Scientist: What surface does the binder cover on this target, a sigma-70 family RNA polymerase sigma factor from Pseudobacteroides?

Colleague: A mostly helical face mixing hydrophobic and charged side chains. All structures and binding outcomes here are computed, not measured.

Scientist: The target sequence is MDALTSLYSELAEPLARYAMSFIKDSALAEDIVSETFLRATKHCIAYNELPARAWFYKVARNIALDMIRKKRNIEYGEIPDAIDNSRDINPEISALHTERMEMLSKSLSRLSEPYRSVLMLKEYNNLTYAEIASIIGVSLDNVKVILFRGRQKLKNLYRRDYNNEM

The 90-residue minibinder starts as MASDEELLKAFDKLAKKFAKVDKKLERAEKDGGKSAEEIARLKKKQAKLLRFLLKLLIGMAFGKDPKGFYKKFKDDMERWVEDDDDDDDD

A model of the two together, with the target as the first chain:
């Protein structure tokens, strides 16, 4: 399994960061990555080929959302929001912080799904629109609209919190 | 040198540029003093700045090697700033 081990080295960290946007717990995010790669091993056995990288993000997203639903013990049908006022995307960055960093981190954490996911997957992970569409479960055209609106929402949250003065 | 101070300084510099471009866009949309091409250029610049801000924020948070990450990021940022450094308000 040298190919899958190489893929783990490439994807484990970006996947964990993406999972953190849902769970806010690094240990649970690592568990999500581990479960994703366990399923990838089963996929390789069943189909004799590696899954596409978009598949890894889709599986991790689904696991994270299922964990949130089970932990809340609530109804289906609604994608959880990150607006819970609990944390930045990464608690460790708070120790290094400037005021501007904290403001952007909080603004990003306050974006609802799917805006936060599309921004992270496009701007940080450099996934294509088609890959993001597959992960989120929307059309390619909708990904472009979501990205445009997500940038505006993030800008407005960041600007408001930052007092808008230079 | 990839100290914590350099990483925070780089973030602060990018955030200031983002705010400058945002103000230029606000004035241009209200006053109508800039062409559609100039507004498009400013929007592209703002999108690039937001991308760098997000990369730096997320990379610092989860990187096993923050100094190695910053070294690569700094090189990319400096090349981008030099290519697109036509800011006459600085």
């Amino acid at each position: 399994m040298d190919a899958l081990t190489s893929l783990y080295s490439e994807l484990a960290e970006p996947l964990a960061r993406y999972a953190m946007s849902f769970i806010k717990d690094s240990a649970l995010a690592e568990d999500i990555v581990s479960e994703t790669f366990l399923r990838a091993t089963k996929h390789c056995i069943a189909y004799n080929e590696l899954p596409a990288r978009a598949w890894f993000y889709k599986v991790a997203r689904n696991i994270a959302l299922d964990m949130i639903r089970k932990k809340r013990n609530i109804e289906y049908g609604e994608i959880p929001d990150a607006i819970d006022n609990s944390r930045d995307i990464n608690p460790e960055i708070s120790a290094l912080h400037t005021e501007r960093m904290e403001m952007l981190s909080k603004s990003l954490s306050r974006l609802s799904e799917p805006y936060r996911s599309v921004l992270m997957l496009k701007e940080y992970n450099n996934l294509t629109y088609a890959e993001i569409a597959s992960i989120i479960g929307v059309s390619l055209d909708n990904v472009k609209v979501i990205l445009f609106r997500g940038r505006q929402k993030l800008k407005n949250l960041y600007r408001r919190d930052y007092n808008n003065e230079m | 040198m990839a100290s914590d101070e350099e990483l925070l300084k780089a973030f602060d510099k990018l955030a200031k540029k983002f705010a400058k471009v945002d103000k230029k866009l606000e004035r241009a949309e209200k006053d109508g003093g800039k062409s559609a091409e100039e507004i498009a250029r400013l929007k592209k610049k703002q999108a690039k700045l937001l991308r760098f801000l997000l990369k730096l924020l997320i990379g610092m948070a989860f990187g096993k090697d923050p100094k190695g990450f910053y070294k690569k990021f700094k090189d990319d940022m400096e090349r981008w700033v030099e290519d697109d450094d036509d800011d006459d308000d600085d």

Edited residues are the binder's, and their partners are the target's. The start has no reliable pose, so its contacts are unknown. With Ala19→Glu in helix 1 and Lys43→Gln and Lys55→Val in helix 2, does it hold on any differently?

Colleague: Yes, far better in the prediction, making this the best design so far. Glu19 forms a salt bridge with Arg100, hydrogen-bonds to Tyr158 and rests against Tyr162. Val55 meets Tyr124, while Gln43 finds no lasting partner. Charge pairing and hydrophobic contact may both help.

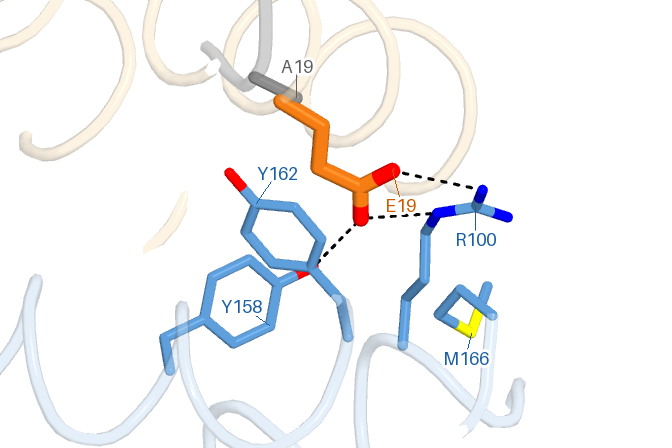
Ala19→Glu near target Arg100, Tyr158 and Tyr162, with the old side chain gray, the new orange and target residues blue. The close-ups each come from a single predicted structure, whose polar contacts are dashed; the description keeps to bonds found in a majority of the models.

Scientist: Take Glu19→His, at that salt bridge, with Phe69→Tyr in helix 3, where Phe69 grazes Arg17 and Tyr124. Stronger, weaker or unchanged?

Colleague: Weaker, as modelled. Tyr69 leans on Tyr124, and His19 still touches both tyrosines but loses the salt bridge and hydrogen bond, probably the main cost.

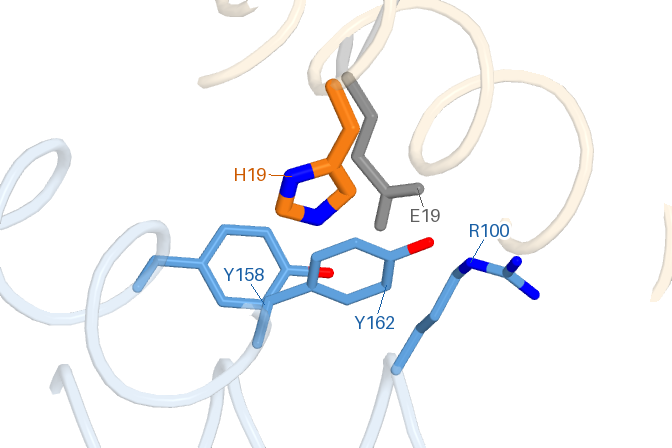
Glu19→His near target Arg100, Tyr158 and Tyr162.

Scientist: In helix 2, Leu57 touches Leu104 and Ser105, and Met60 touches Ile93 and Met101. Do Leu57→Phe, Met60→Val and Phe69→Ile weaken or strengthen binding?

Colleague: They weaken predicted binding. Phe57 adds Met101 and Leu108, Val60 trades Ile93 for Leu96, and Ile69 meets Arg17. Binder Glu19 packs less against Arg100, but no cause is clear.

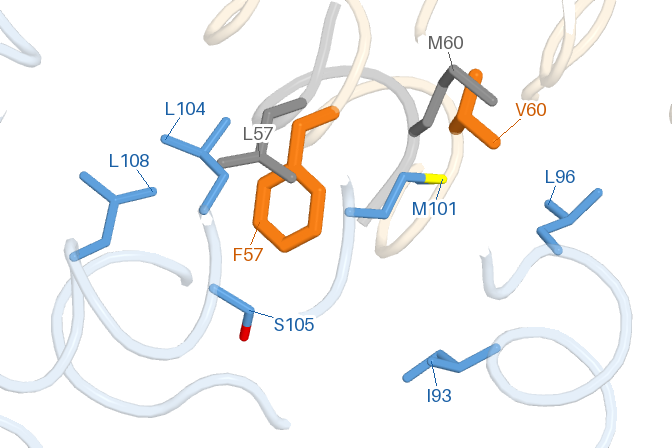
Leu57→Phe and Met60→Val near target Ile93, Met101 and Leu104.

Scientist: In helix 1, Phe11 covers Arg100, Met101 and Leu104, and Lys16 lies against the like-charged Arg100. Do Phe11→Ala and Lys16→Tyr change the hold?

Colleague: Yes, the modelled hold loosens. Ala11 reaches only Met101, and Tyr16 just brushes Arg100. Losing the ring's coverage probably outweighs any relief from repulsion.

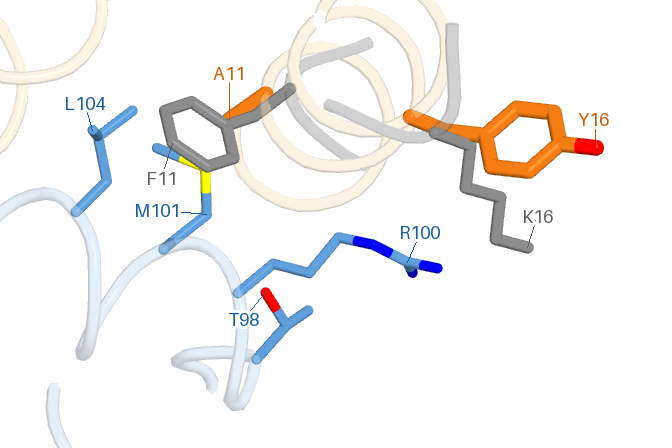
Phe11→Ala and Lys16→Tyr near target Arg100, Met101 and Leu104.

Scientist: Glu19→Tyr and Arg51→Asn replace the partners of Arg100 and, from helix 2, Glu123. Stronger, weaker or the same?

Colleague: Far weaker by prediction, with no dependable pose. Removing two salt bridges together is a plausible cause.

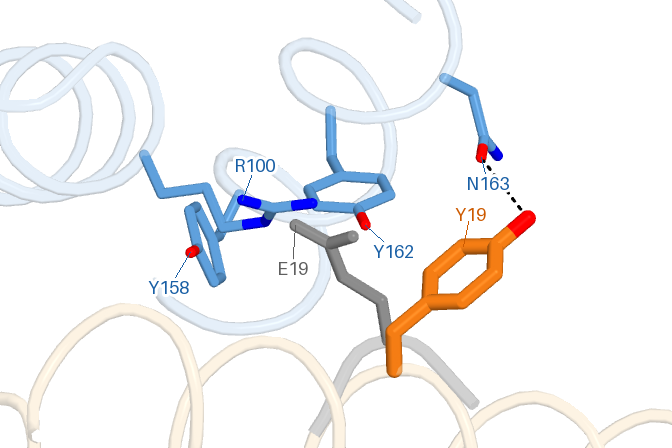
Glu19→Tyr near target Arg100, Tyr158 and Tyr162.

Scientist: Helix 1's Asp22 bonds with Arg159 and Tyr162. In helix 2, Leu50 touches Arg151 and Leu154, and Ile58 touches Met120 and Tyr124. Do Asp22→Trp, Leu50→Tyr and Ile58→Ala weaken or strengthen binding?

Colleague: They greatly weaken computed binding, leaving the pose uncertain. Lost charge, added bulk and reduced hydrophobic contact could each contribute.

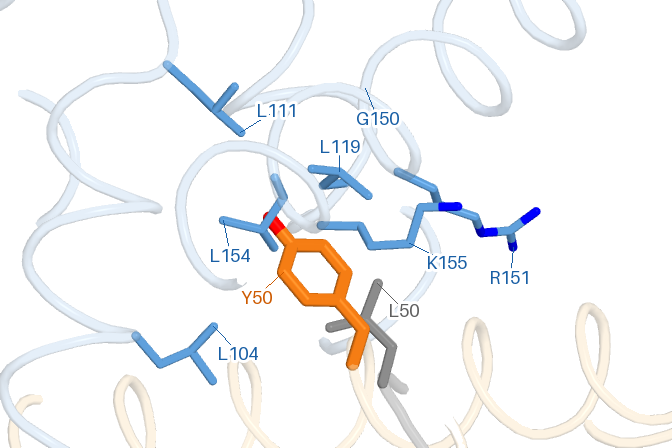
Leu50→Tyr, laid onto the earlier pose, near target Arg151, Leu154 and Lys155.

Scientist: Glu5 in helix 1 skims Leu96, while Glu19 and Asp22 pair with arginines. Does Glu5→Arg, Glu19→Leu, Asp22→Asn hold differently?

Colleague: Yes, the predicted hold is far poorer. Arg5 has no consistent contact, Leu19 keeps only Tyr158, and Asn22 moves to Lys155. Both salt bridges vanish, suggesting this basic patch needs acids.

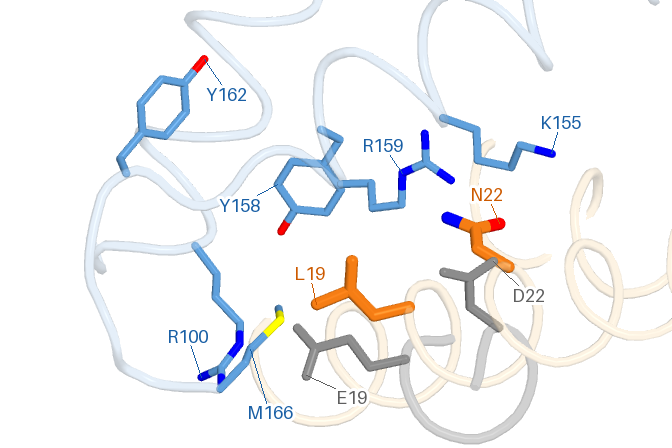
Glu19→Leu and Asp22→Asn near target Arg100, Tyr158 and Arg159.

Scientist: In helix 1, Phe18 lies on Lys155 and Tyr158, and Glu26 grazes Arg159 and Asn163. Helix 2's Ala61 grazes Asn90. Are Phe18→Ile, Glu26→Phe and Ala61→Gly stronger, weaker or neutral?

Colleague: Weaker in the model, and the pose shifts. Ile18 retains only Tyr158, Phe26 has no stable partner, and Gly61 makes only faint contacts. The lost ring at 18 may matter, as may glycine loosening a helix.

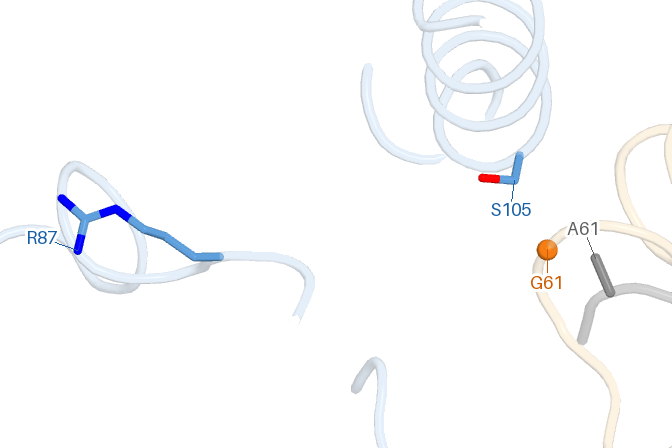
Ala61→Gly near target Arg87 and Ser105.

Scientist: Helix 2's Ala47 has no regular contact, Met60 touches Ile93 and Met101, and Ala61 grazes Asn90. Do Ala47→Asp, Met60→Leu and Ala61→Arg weaken or strengthen binding?

Colleague: They strengthen predicted binding, giving a new best design so far. Asp47 touches Arg151 and pairs with Lys155, which binder Gln46 now hydrogen-bonds to. Leu60 keeps Met101, and Arg61 approaches the like-charged Lys24. The new salt bridge is a likely help, though it isn't tested alone.

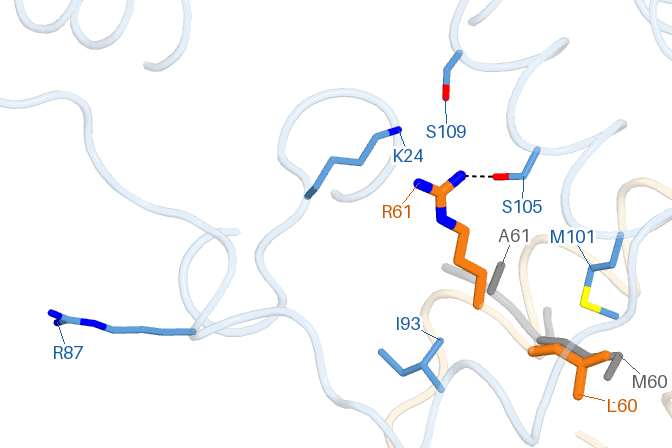
Ala61→Arg and Met60→Leu near target Lys24, Ile93 and Met101.

Scientist: Phe11 covers Met101 and its neighbors, Phe18 covers Lys155 and Tyr158, and the loop's Gly63 brushes Arg17. Do Phe11→Met, Phe18→Met and Gly63→Asp alter the hold?

Colleague: Yes, the computed hold falls sharply, with no trustworthy pose. Flexible methionines may replace flat rings poorly, or the loop may need glycine.

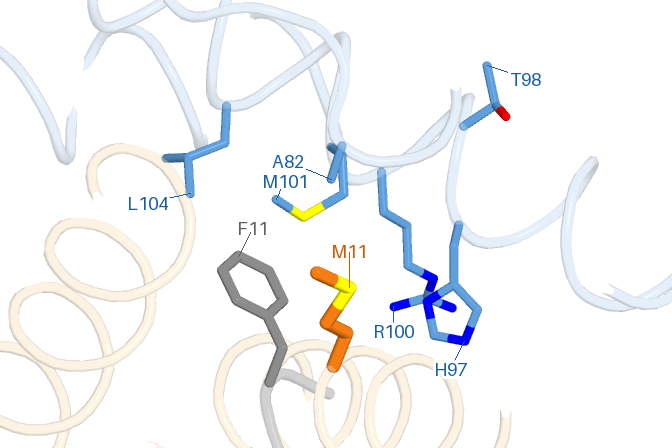
Phe11→Met near target Arg100, Met101 and Leu104.

Scientist: Asp22 pairs with Arg159, neighboring Lys23 grazes Tyr162, and Leu60 touches Met101. Are Asp22→Val, Lys23→Tyr and Leu60→Lys stronger, weaker or unchanged?

Colleague: Weaker, by prediction. Lys60 hydrogen-bonds to Leu96's backbone, Tyr23 finds no steady partner, and Val22 merely touches Lys155. Binder Gln46 and Asp47 also lose their bonds to Lys155, so lost polar pairing is the likely cost.

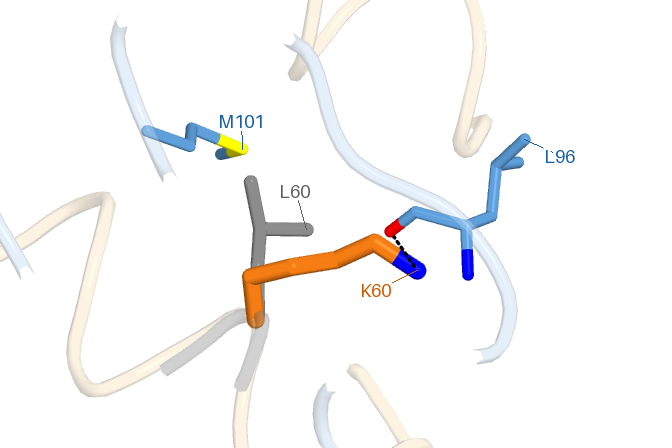
Leu60→Lys near target Leu96 and Met101.

Scientist: Phe18 and Asp47 both contact Lys155. Do Phe18→Asp and Asp47→His weaken or strengthen binding?

Colleague: They weaken modelled binding greatly. Asp18 bonds with Tyr158 and Arg159, and His47 with Arg151, but binder Glu19 loses packing on Arg100 and Tyr158. New polar bonds apparently can't replace the ring and the acid at 47.

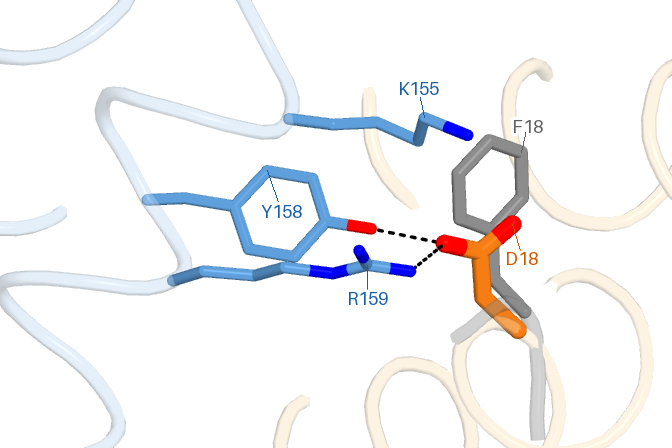
Phe18→Asp, with the old binder laid onto the new pose, near target Lys155, Tyr158 and Arg159.

Scientist: Helix 1's Asp4 touches Leu96, Phe11 covers Arg100, Met101 and Leu104, and Leu50 touches Arg151, Leu154 and Lys155. Does Asp4→Asn, Phe11→Tyr, Leu50→Arg hold differently?

Colleague: Yes, far worse in the prediction, without a reliable pose. Arg50 is a suspect, since it would put positive charge beside two basic residues.

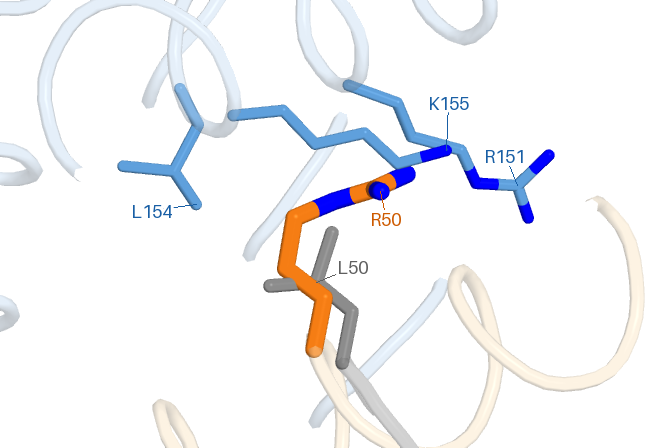
Leu50→Arg, laid onto the earlier pose, near target Arg151, Leu154 and Lys155.

Scientist: In helix 2, Asp47 pairs with Lys155, Leu53 skims Leu104, and Gly59 skims Tyr124. Are Asp47→Gly, Leu53→Val and Gly59→Leu stronger, weaker or the same?

Colleague: Much weaker, as computed. Val53 and Leu59 settle against those same partners, but Gly47 loses contact. The missing salt bridge and a less stable helix may be responsible.

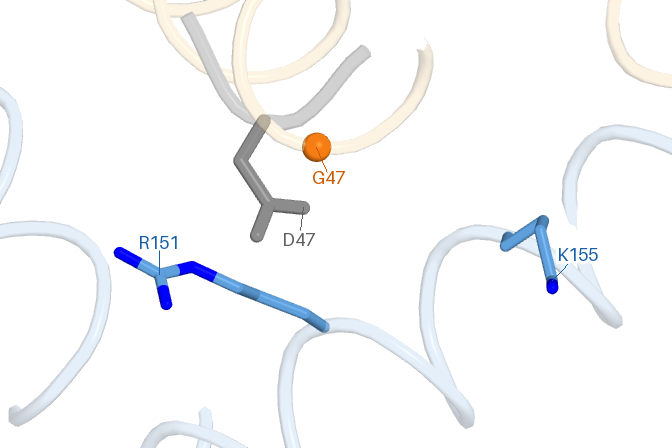
Asp47→Gly near target Arg151 and Lys155.

Scientist: In helix 1, Ala15 and Glu19 contact Arg100, and Phe18 lies on Tyr158. Do Ala15→Gly, Phe18→Leu and Glu19→Thr weaken or strengthen binding?

Colleague: They severely weaken predicted binding, and no firm pose emerges. Losing the ring and acid together probably unseats this helix.

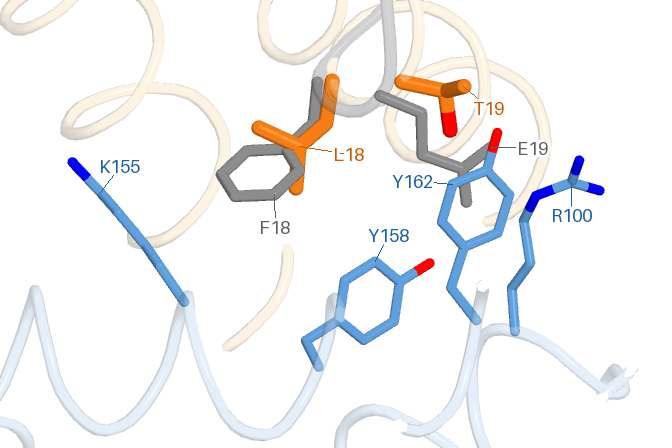
Glu19→Thr and Phe18→Leu, laid onto the earlier pose, near target Arg100, Lys155 and Tyr158.

Scientist: Phe11 covers Arg100, Met101 and Leu104, and helix 2's Gln46 hydrogen-bonds to Lys155. Do Phe11→Tyr and Gln46→Ser change the hold?

Colleague: Yes, the modelled hold improves, and this becomes the best design so far. Tyr11 keeps Arg100 and Met101, and Ser46 keeps the hydrogen bond. Binder Asp22 and Glu26 gain packing on Arg159, though other contacts fade, so the cause is unclear. Tyr11's earlier setback probably owes more to its companion edits.

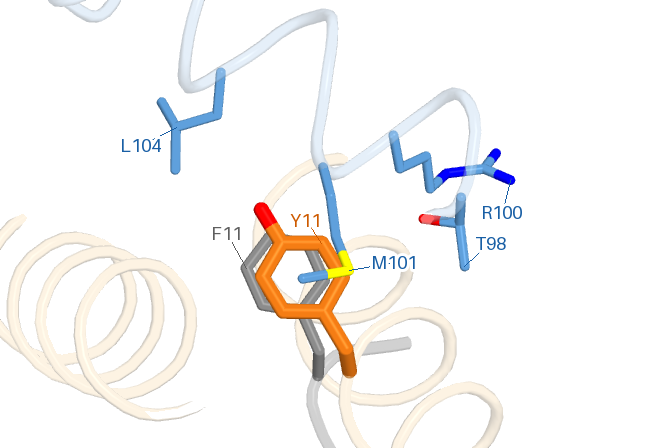
Phe11→Tyr near target Arg100, Met101 and Leu104.

Scientist: Binder Lys16 lies against Arg100, and binder Lys24, also in helix 1, has no lasting contact. Helix 2's Phe62 touches target Met20 and Lys24, and its backbone bonds to Arg17. Are Lys16→Arg, Lys24→Arg and Phe62→Tyr stronger, weaker or unchanged?

Colleague: About unchanged in the prediction, so they aren't kept. The arginines behave like the lysines, and Tyr62 trades the Arg17 bond for one to Ser105, perhaps an even exchange.

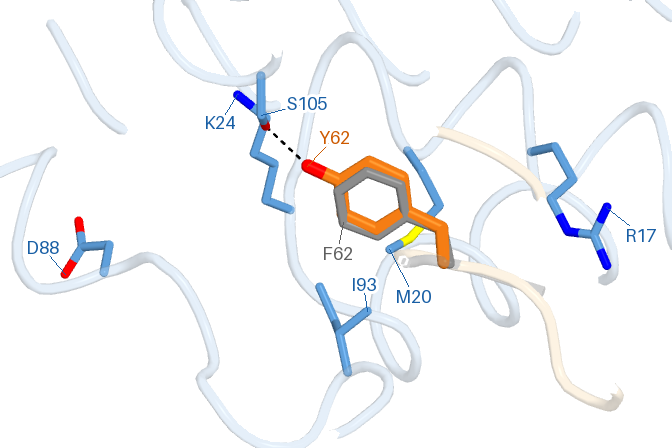
Phe62→Tyr near target Arg17, Met20, Lys24 and Ser105.

Scientist: Which design is best overall?

Colleague: The one carrying Phe11→Tyr, Ala19→Glu, Lys43→Gln, Gln46→Ser, Ala47→Asp, Lys55→Val, Met60→Leu and Ala61→Arg. It has a confident pose and is predicted to bind far better than the start: MASDEELLKAYDKLAKKFEKVDKKLERAEKDGGKSAEEIARLQKKSDKLLRFLLVLLIGLRFGKDPKGFYKKFKDDMERWVEDDDDDDDD

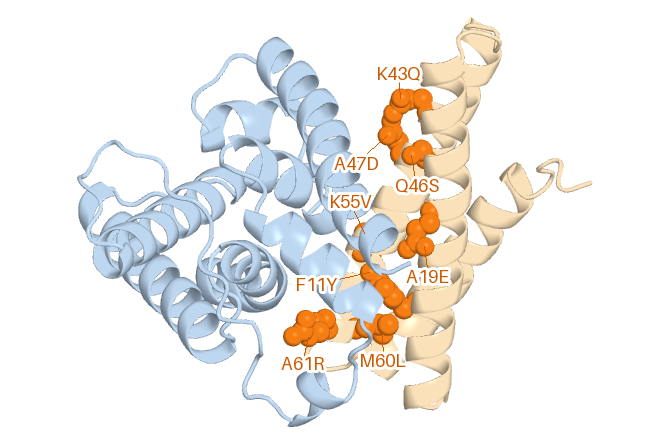
The whole final complex, target pale blue and binder pale orange, with side chains that differ from the start as orange spheres.

Scientist: What does this target want from a binder?

Colleague: The predictions favor acids at binder positions 19, 22 and 47, facing target Arg100, Arg159 and Lys155, and arginines at 51 and 61, which end up paired with Glu123 and Glu102. They favor aromatic rings at 11 and 18, over Met101 and Tyr158, and aliphatic side chains at 50, 54, 55, 57 and 58 against Leu154, Leu104, Met120 and Tyr124.

They disfavor removing those acids or rings, putting bulk or positive charge at 50, and adding glycine to the helices. Since edits always come in groups, each preference is an inference.